The starting design is a 65-residue minibinder that sits against bacterial coenzyme PQQ synthesis protein D, pairing a short strand with a target strand and laying helices over the neighbouring surface.

Target sequence: MEITQYLIKNDDVLFTSMGEDAVLLHVNRGDYYSLNKVGARLWILTDGSKSIADLAGLITEEFEITREAAEKDILELAEQLVSEGLVKVAESPEDDKPAEGSA

Starting binder: MSILERAALEMIKIVREERGATFGRYPLRKVLKSLSGVSEEDQRYIRRNLRKTRKEIMEYVKILN

Predicted structure:
Amino acid sequence: MEITQYLIKNDDVLFTSMGEDAVLLHVNRGDYYSLNKVGARLWILTDGSKSIADLAGLITEEFEITREAAEKDILELAEQLVSEGLVKVAESPEDDKPAEGSA
Amino acid sequence: MSILERAALEMIKIVREERGATFGRYPLRKVLKSLSGVSEEDQRYIRRNLRKTRKEIMEYVKILN
């Protein structure tokens, strides 16, 4: 997994905030998952338009964490999310089209 | 208090106790095993309505936290 890659949420995953933390539910597999406040914020920021590197940059703006630590932590979390089928990886943005858009 | 509300409170408690962990995994069965007094009627209801009860537990997590 590379920081230039993008994360795409699985449509079958529900999200509920729990204070600063979050709980995810995979409706078809039926497991619950927890995210701490950094992970919950990462989930919220993940809209298909941002690379892992972009997400790390945004996380360092909101938390007292180095860019290197943010990238490492996000890659580790992304591997876990992929492993559980909560997200998938893409080589380019899904919702951020390079053309002038559909407007 | 319903079994779904109790399961939601238990999940909130577990998640808060594991705050240092970035990512946790909790099958519903594991959450239910940490509760006392789960009747066979409750277990049957959950088993017959898995998608509905799992979603309802999520709603209680949103409400009760």

The binder's strand, F23 to Y26, runs alongside target Y32 to S34. Its first helix covers target M18, while its fourth presses M58 into a largely hydrophobic patch around target L14, L25 and Y32. All structures and outcomes here come from computation, not experiment. Each mutant is made from the best design so far, called the template, and compared with it.

The T22→V mutant is predicted to bind about as tightly as the template. This loop position hydrogen-bonds to target N36 backbone to backbone, which valine can do just as well. Similar in shape to threonine, it still rests against target L77 and adds some packing on N36. The template keeps T22.

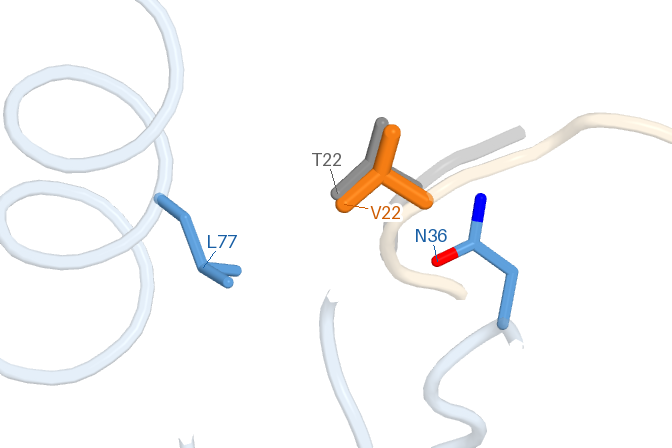
T22→V beside target N36 and L77, with the old side chain gray, the new one orange and target residues blue. Each close-up shows one of several predicted models, with close polar atoms joined by dashes; the discussion ignores those that don't recur across predictions.

Applied to the template, N65→T is computed to be binding-neutral. The terminal asparagine hydrogen-bonds to the backbone of target S17 and G19. Threonine gives up both bonds but stays against target M18, suggesting that those bonds contribute little here. The edit is not kept.

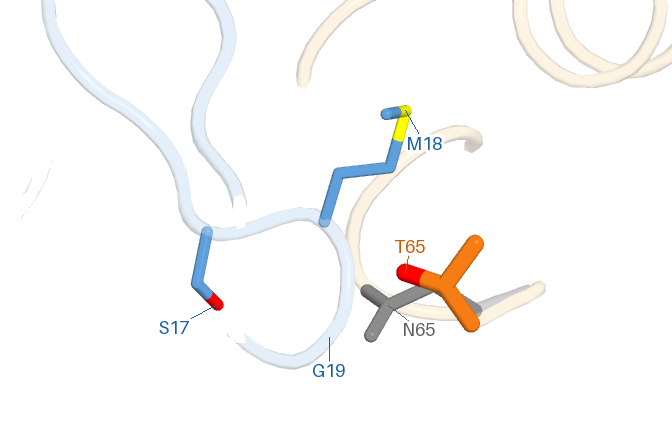
N65→T beside target S17, M18 and G19.

Relative to the template, R16→K + Y26→F + M58→A is expected to bind far worse. K16 lets go of target M18, F26 lacks the hydroxyl that bonded to target S34, and A58 cannot fill the patch that methionine covered. Emptying that patch is a plausible main cause, although the edits are not separated.

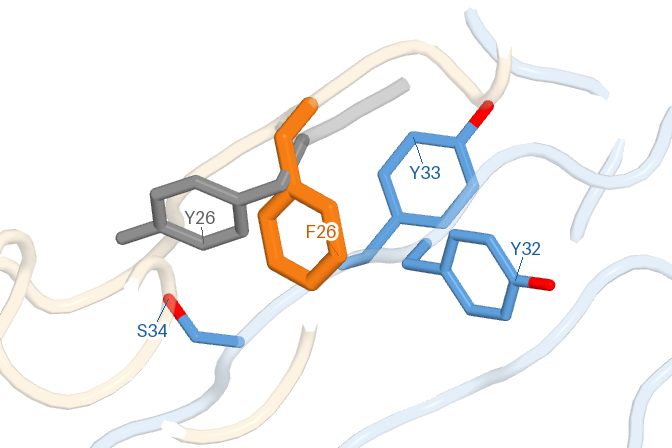
Y26→F with target Y32, Y33 and S34.

Incorporating L28→M leaves predicted affinity about the same. Either side chain leans from the second helix onto target Y32. A backbone hydrogen bond to target G30 appears, while binder R54 stops packing against target Y32. With no net gain, L28 stays.

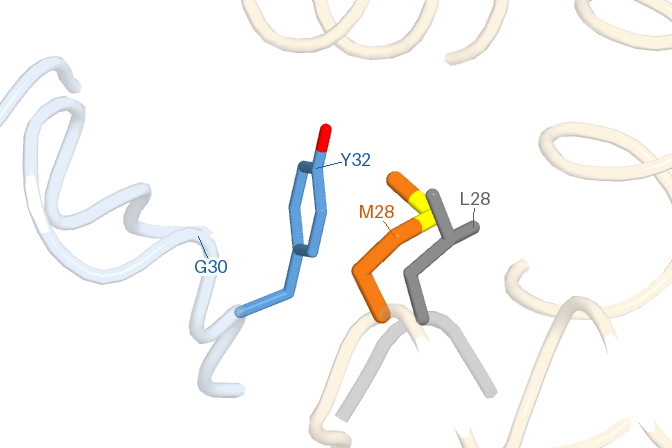
L28→M with target G30 and Y32.

In this binder, R51→K does not appreciably alter modelled binding. Arginine in the fourth helix hydrogen-bonds to target N28, whereas the shorter lysine only grazes target V27 and N28. That bond seems dispensable, and the template is unchanged.

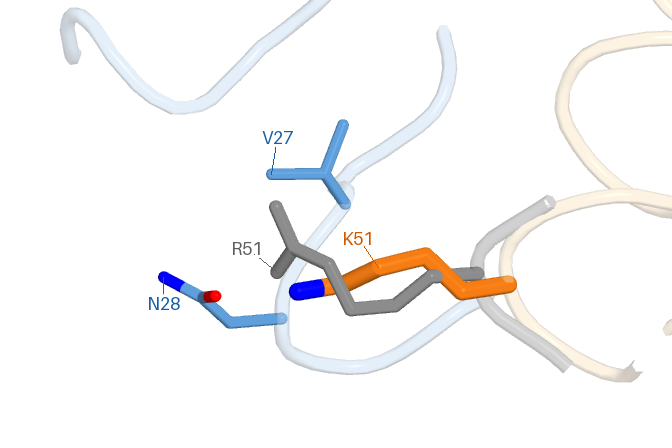
R51→K near target V27 and N28.

Following R25→L, the binder is predicted to hold the target far more weakly. From the binder's strand, arginine forms salt bridges with target D31 and E84 and lies against target Y33. Leucine offers that acidic pair no charge, which may be why the mutant cannot be placed reliably on the target.

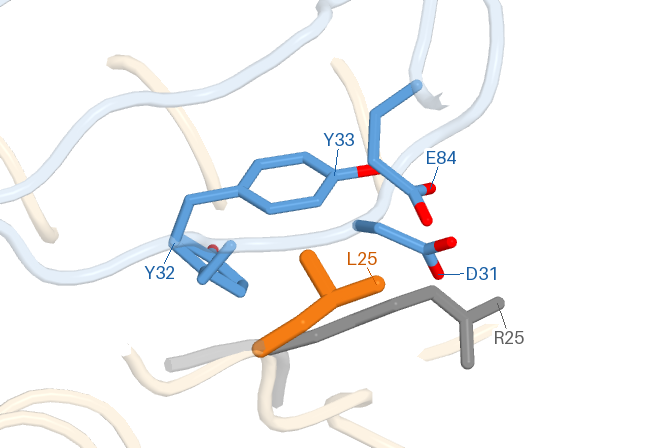
R25→L laid onto the earlier design's pose, with target D31, Y32, Y33 and E84.

The A21→S + G24→H mutant binds about as tightly as the template in the model, and is set aside. Loop residue 21 only brushes target N36 either way. Histidine loses one of glycine's hydrogen bonds to target S34 but preserves the backbone pairing, so the strand apparently has room for a side chain here.

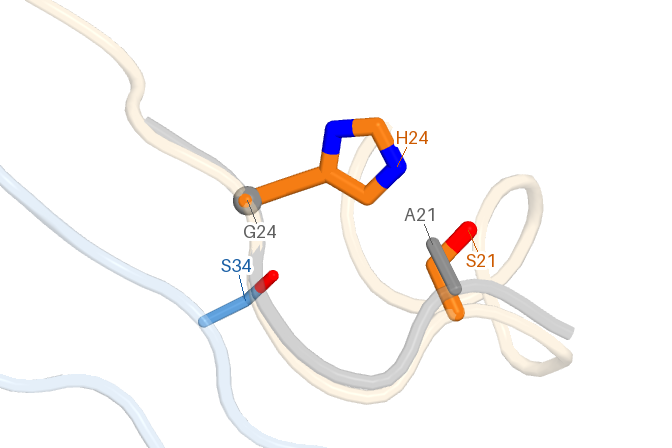
G24→H and A21→S with target S34.

Applied to the template, G24→V is predicted to be binding-neutral. Like histidine, valine retains the backbone pairing with target S34 and drops the additional bond. Its general preference for strands may offset that loss, but the edit is not adopted.

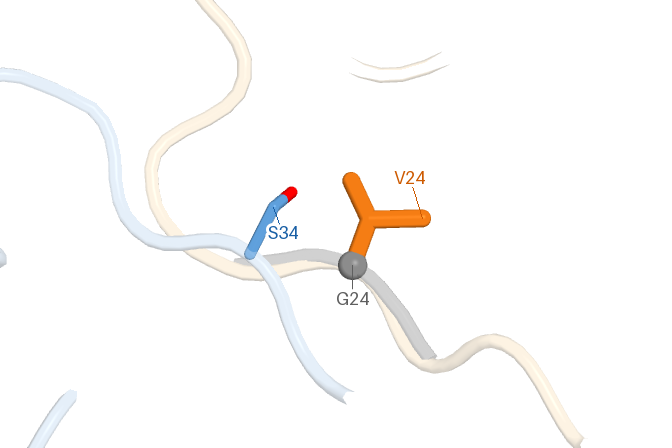
G24→V beside target S34.

Relative to the template, G24→T + N65→Q is expected to bind better. Threonine maintains the pairing with target S34, glutamine still reaches target M18 and the backbone of S17, and binder R25 now also packs against target D31. These small shifts do not clearly explain the gain or assign it to either edit. Both enter the template.

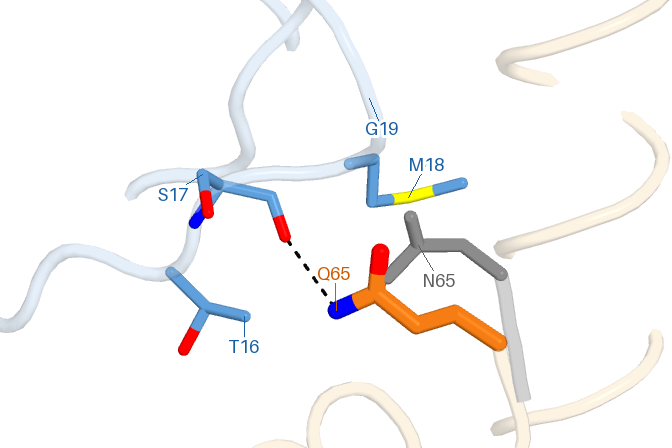
N65→Q with target T16, S17, M18 and G19.

Incorporating A21→E + Y26→F + R54→L boosts predicted affinity. E21 hardly meets target N36. F26 loses the hydrogen bond to target S34 but still packs along Y32 to S34. In the fourth helix, L54 covers target L25, G30 and Y32 as arginine did, and elsewhere binder R19 gains contact with target D21. Less polar side chains may suit the surface around target Y32, though no edit is isolated. All three are carried forward.

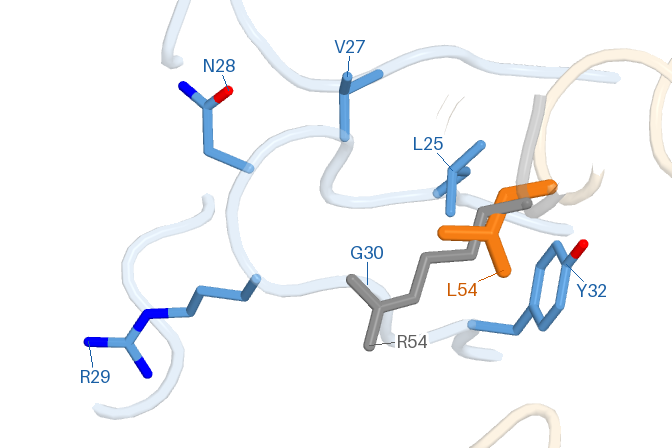
R54→L with target L25, V27, G30 and Y32.

In this binder, T24→M + R25→W sharply reduces modelled binding. No dependable bound arrangement emerges, so the new contacts are unknown. Tryptophan cannot replace the salt bridges to target D31 and E84, and the resemblance to R25→L points to the missing arginine, without clearing M24.

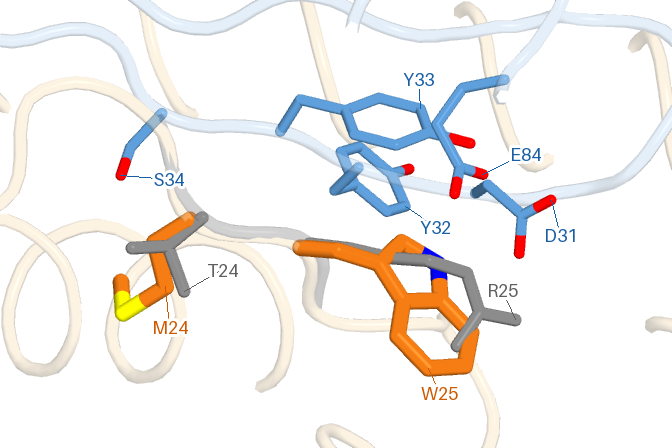
R25→W and T24→M with target D31, Y33, S34 and E84.

Following E18→H + F26→K + Q65→L, the binder is computed to bind far more weakly. Position 18, in the first helix, had little contact to lose. K26 keeps its hold on target Y32 but leaves Y33 and S34, and L65 cannot make glutamine's bonds to the target backbone. Putting a charge where an aromatic ring packed is a likely contributor.

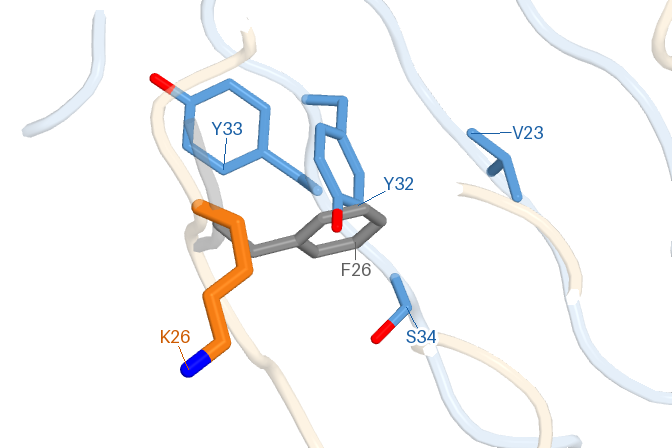
F26→K with target V23, Y32, Y33 and S34.

The R19→N + E21→H + L54→R mutant is predicted to bind about as tightly as the template, which stays as it is. N19 loses a salt bridge from the first helix to target D21, H21 remains peripheral, and R54 regains a hydrogen bond to the backbone of target G30. Losses and gains may cancel, so the result cautions against crediting the earlier improvement to L54 alone.

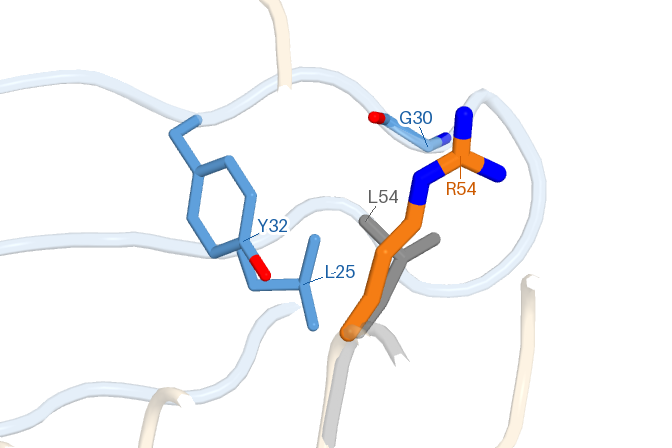
L54→R with target L25, G30 and Y32.

Applied to the template, T22→Y + T24→Q + L54→Y disfavors binding in the model. Y22 reaches target V38 and D73, and Q24 preserves the strand pairing. Y54 leaves target G30 for L14, T16 and V23, while binder M58 loses target L14 and F15. The bulky ring at 54 may crowd the methionine, so that new contacts come at the expense of better ones.

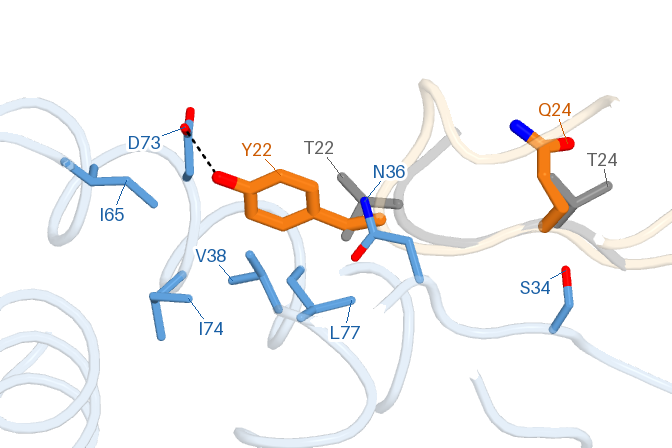
T22→Y and T24→Q with target S34, N36, V38, D73 and L77.

Relative to the template, R25→M + K55→R is expected to bind worse. Methionine lies against target D31 and Y33 but forms no salt bridges, while R55 in the fourth helix meets target L14 and V27 just as lysine did. The likeliest reading is that a long side chain at 25 cannot fully substitute for a charged one.

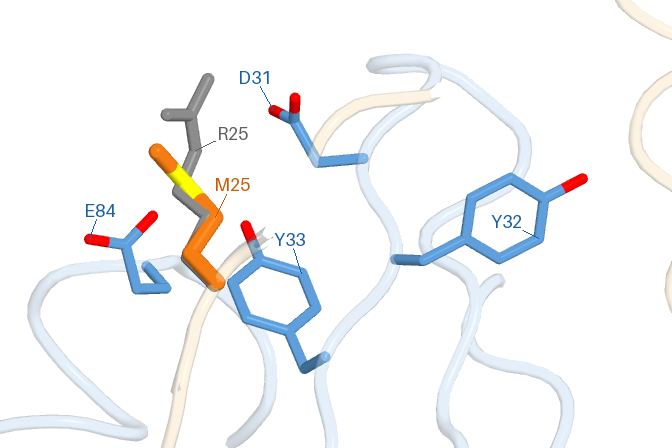
R25→M with target D31, Y32, Y33 and E84.

Incorporating M11→P + K62→L + Q65→S greatly reduces predicted affinity. The three positions still touch target Y32, T16 and M18, respectively, although serine loses the bonds to the backbone of target S17 and G19. Since N65→T lost those at no evident cost, suspicion falls on proline, which could distort the first helix. The contacts alone do not settle it.

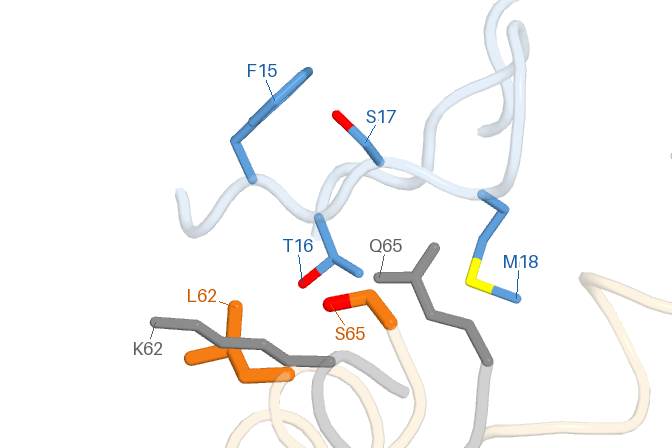
Q65→S and K62→L with target F15 to M18, the old binder laid onto the new pose.

In this binder, F23→L + F26→Y + Q65→E strongly reduces computed binding. F23 fills a pocket between the target's strand and a helix, and leucine there loses target L77 and E84. Y26 restores a hydrogen bond to target S34, while E65 bonds to target G19 but no longer S17. An underfilled pocket is a reasonable explanation, though the new negative charge may also matter.

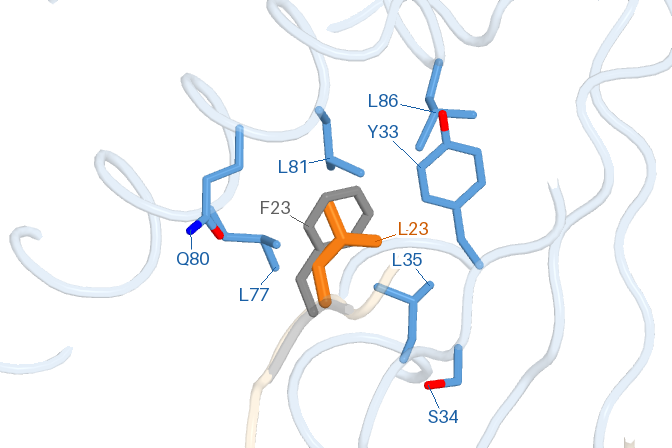
F23→L with target Y33, L35, L77, Q80, L81 and L86.

Following T24→V, the binder is predicted to hold the target more strongly, and valine joins the template. The pairing with target S34 persists, and binder E21 gains a backbone hydrogen bond to target N36. Swapping a hydroxyl for a methyl may help the strand and adjoining loop settle. Valine was no better than glycine in the starting design, so its benefit seems to depend on context.

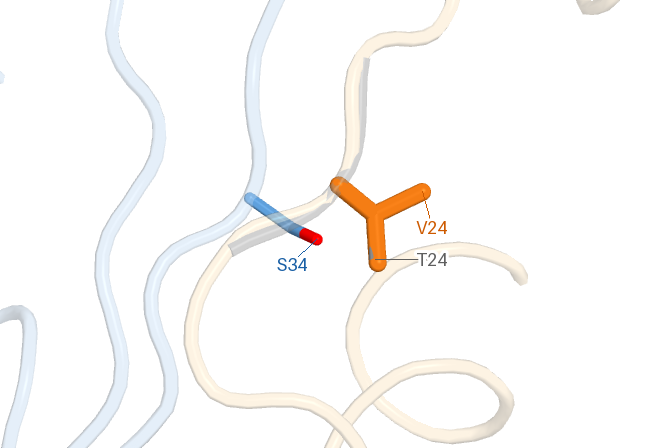
T24→V beside target S34.

The R16→M + F23→I + L54→K mutant is modelled as binding far less tightly than the template. M16 gains packing on target M18, but I23 loses target L81, E84 and L86, and K54 abandons target L25, G30 and Y32 for L14. Packing deteriorates at two sites together, and either could account for the drop.

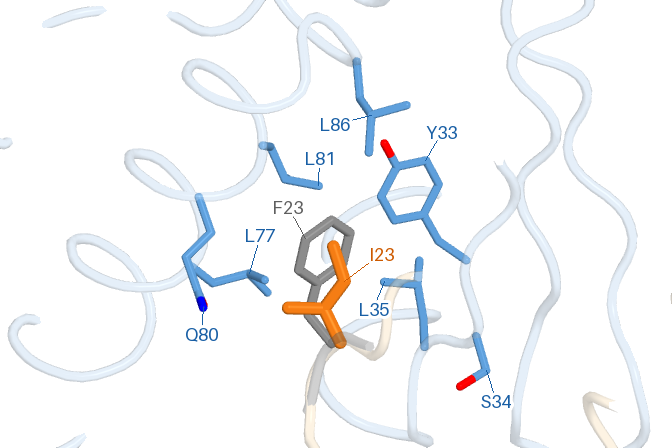
F23→I with target Y33, L35, L77, Q80, L81 and L86.

The best design overall carries A21→E + G24→V + Y26→F + R54→L + N65→Q and is predicted to bind far better than the start.

Final binder: MSILERAALEMIKIVREERGETFVRFPLRKVLKSLSGVSEEDQRYIRRNLRKTLKEIMEYVKILQ

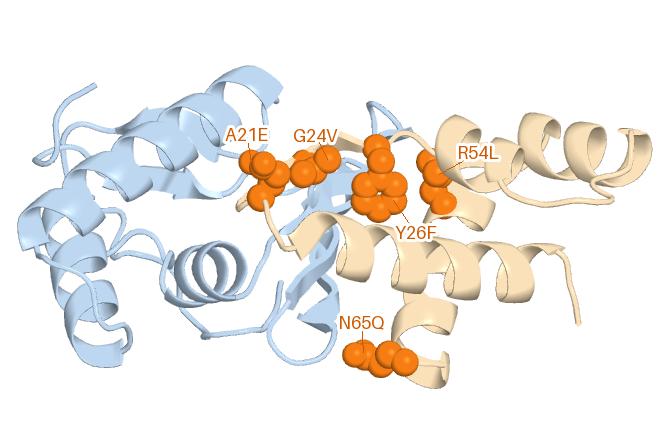
The final complex, with the target pale blue, the binder pale orange and side chains that differ from the start as orange spheres.

For this target, the predictions favor a binder whose backbone pairs with target Y32, S34 and N36. Along that segment they favor phenylalanine at 23 to fill the pocket by target L77, L81 and L86, arginine at 25 facing target D31 and E84, and an aromatic ring at 26. Position 24 accepts several side chains, with valine preferred in the final setting. From the helices, they favor a long hydrophobic residue such as methionine at 58, leucine or arginine at 54 over target L25 and Y32, and cover for target M18, with glutamine at 65 reaching the nearby backbone.

Binder positions 21, 22, 28 and 51 tolerate modest changes. The clearest thing to avoid is replacing R25 with an uncharged residue. On the less direct evidence of combined edits, the predictions also discourage smaller side chains at 23 or 58, lysine at 26, lysine or tyrosine at 54, and proline within the first helix.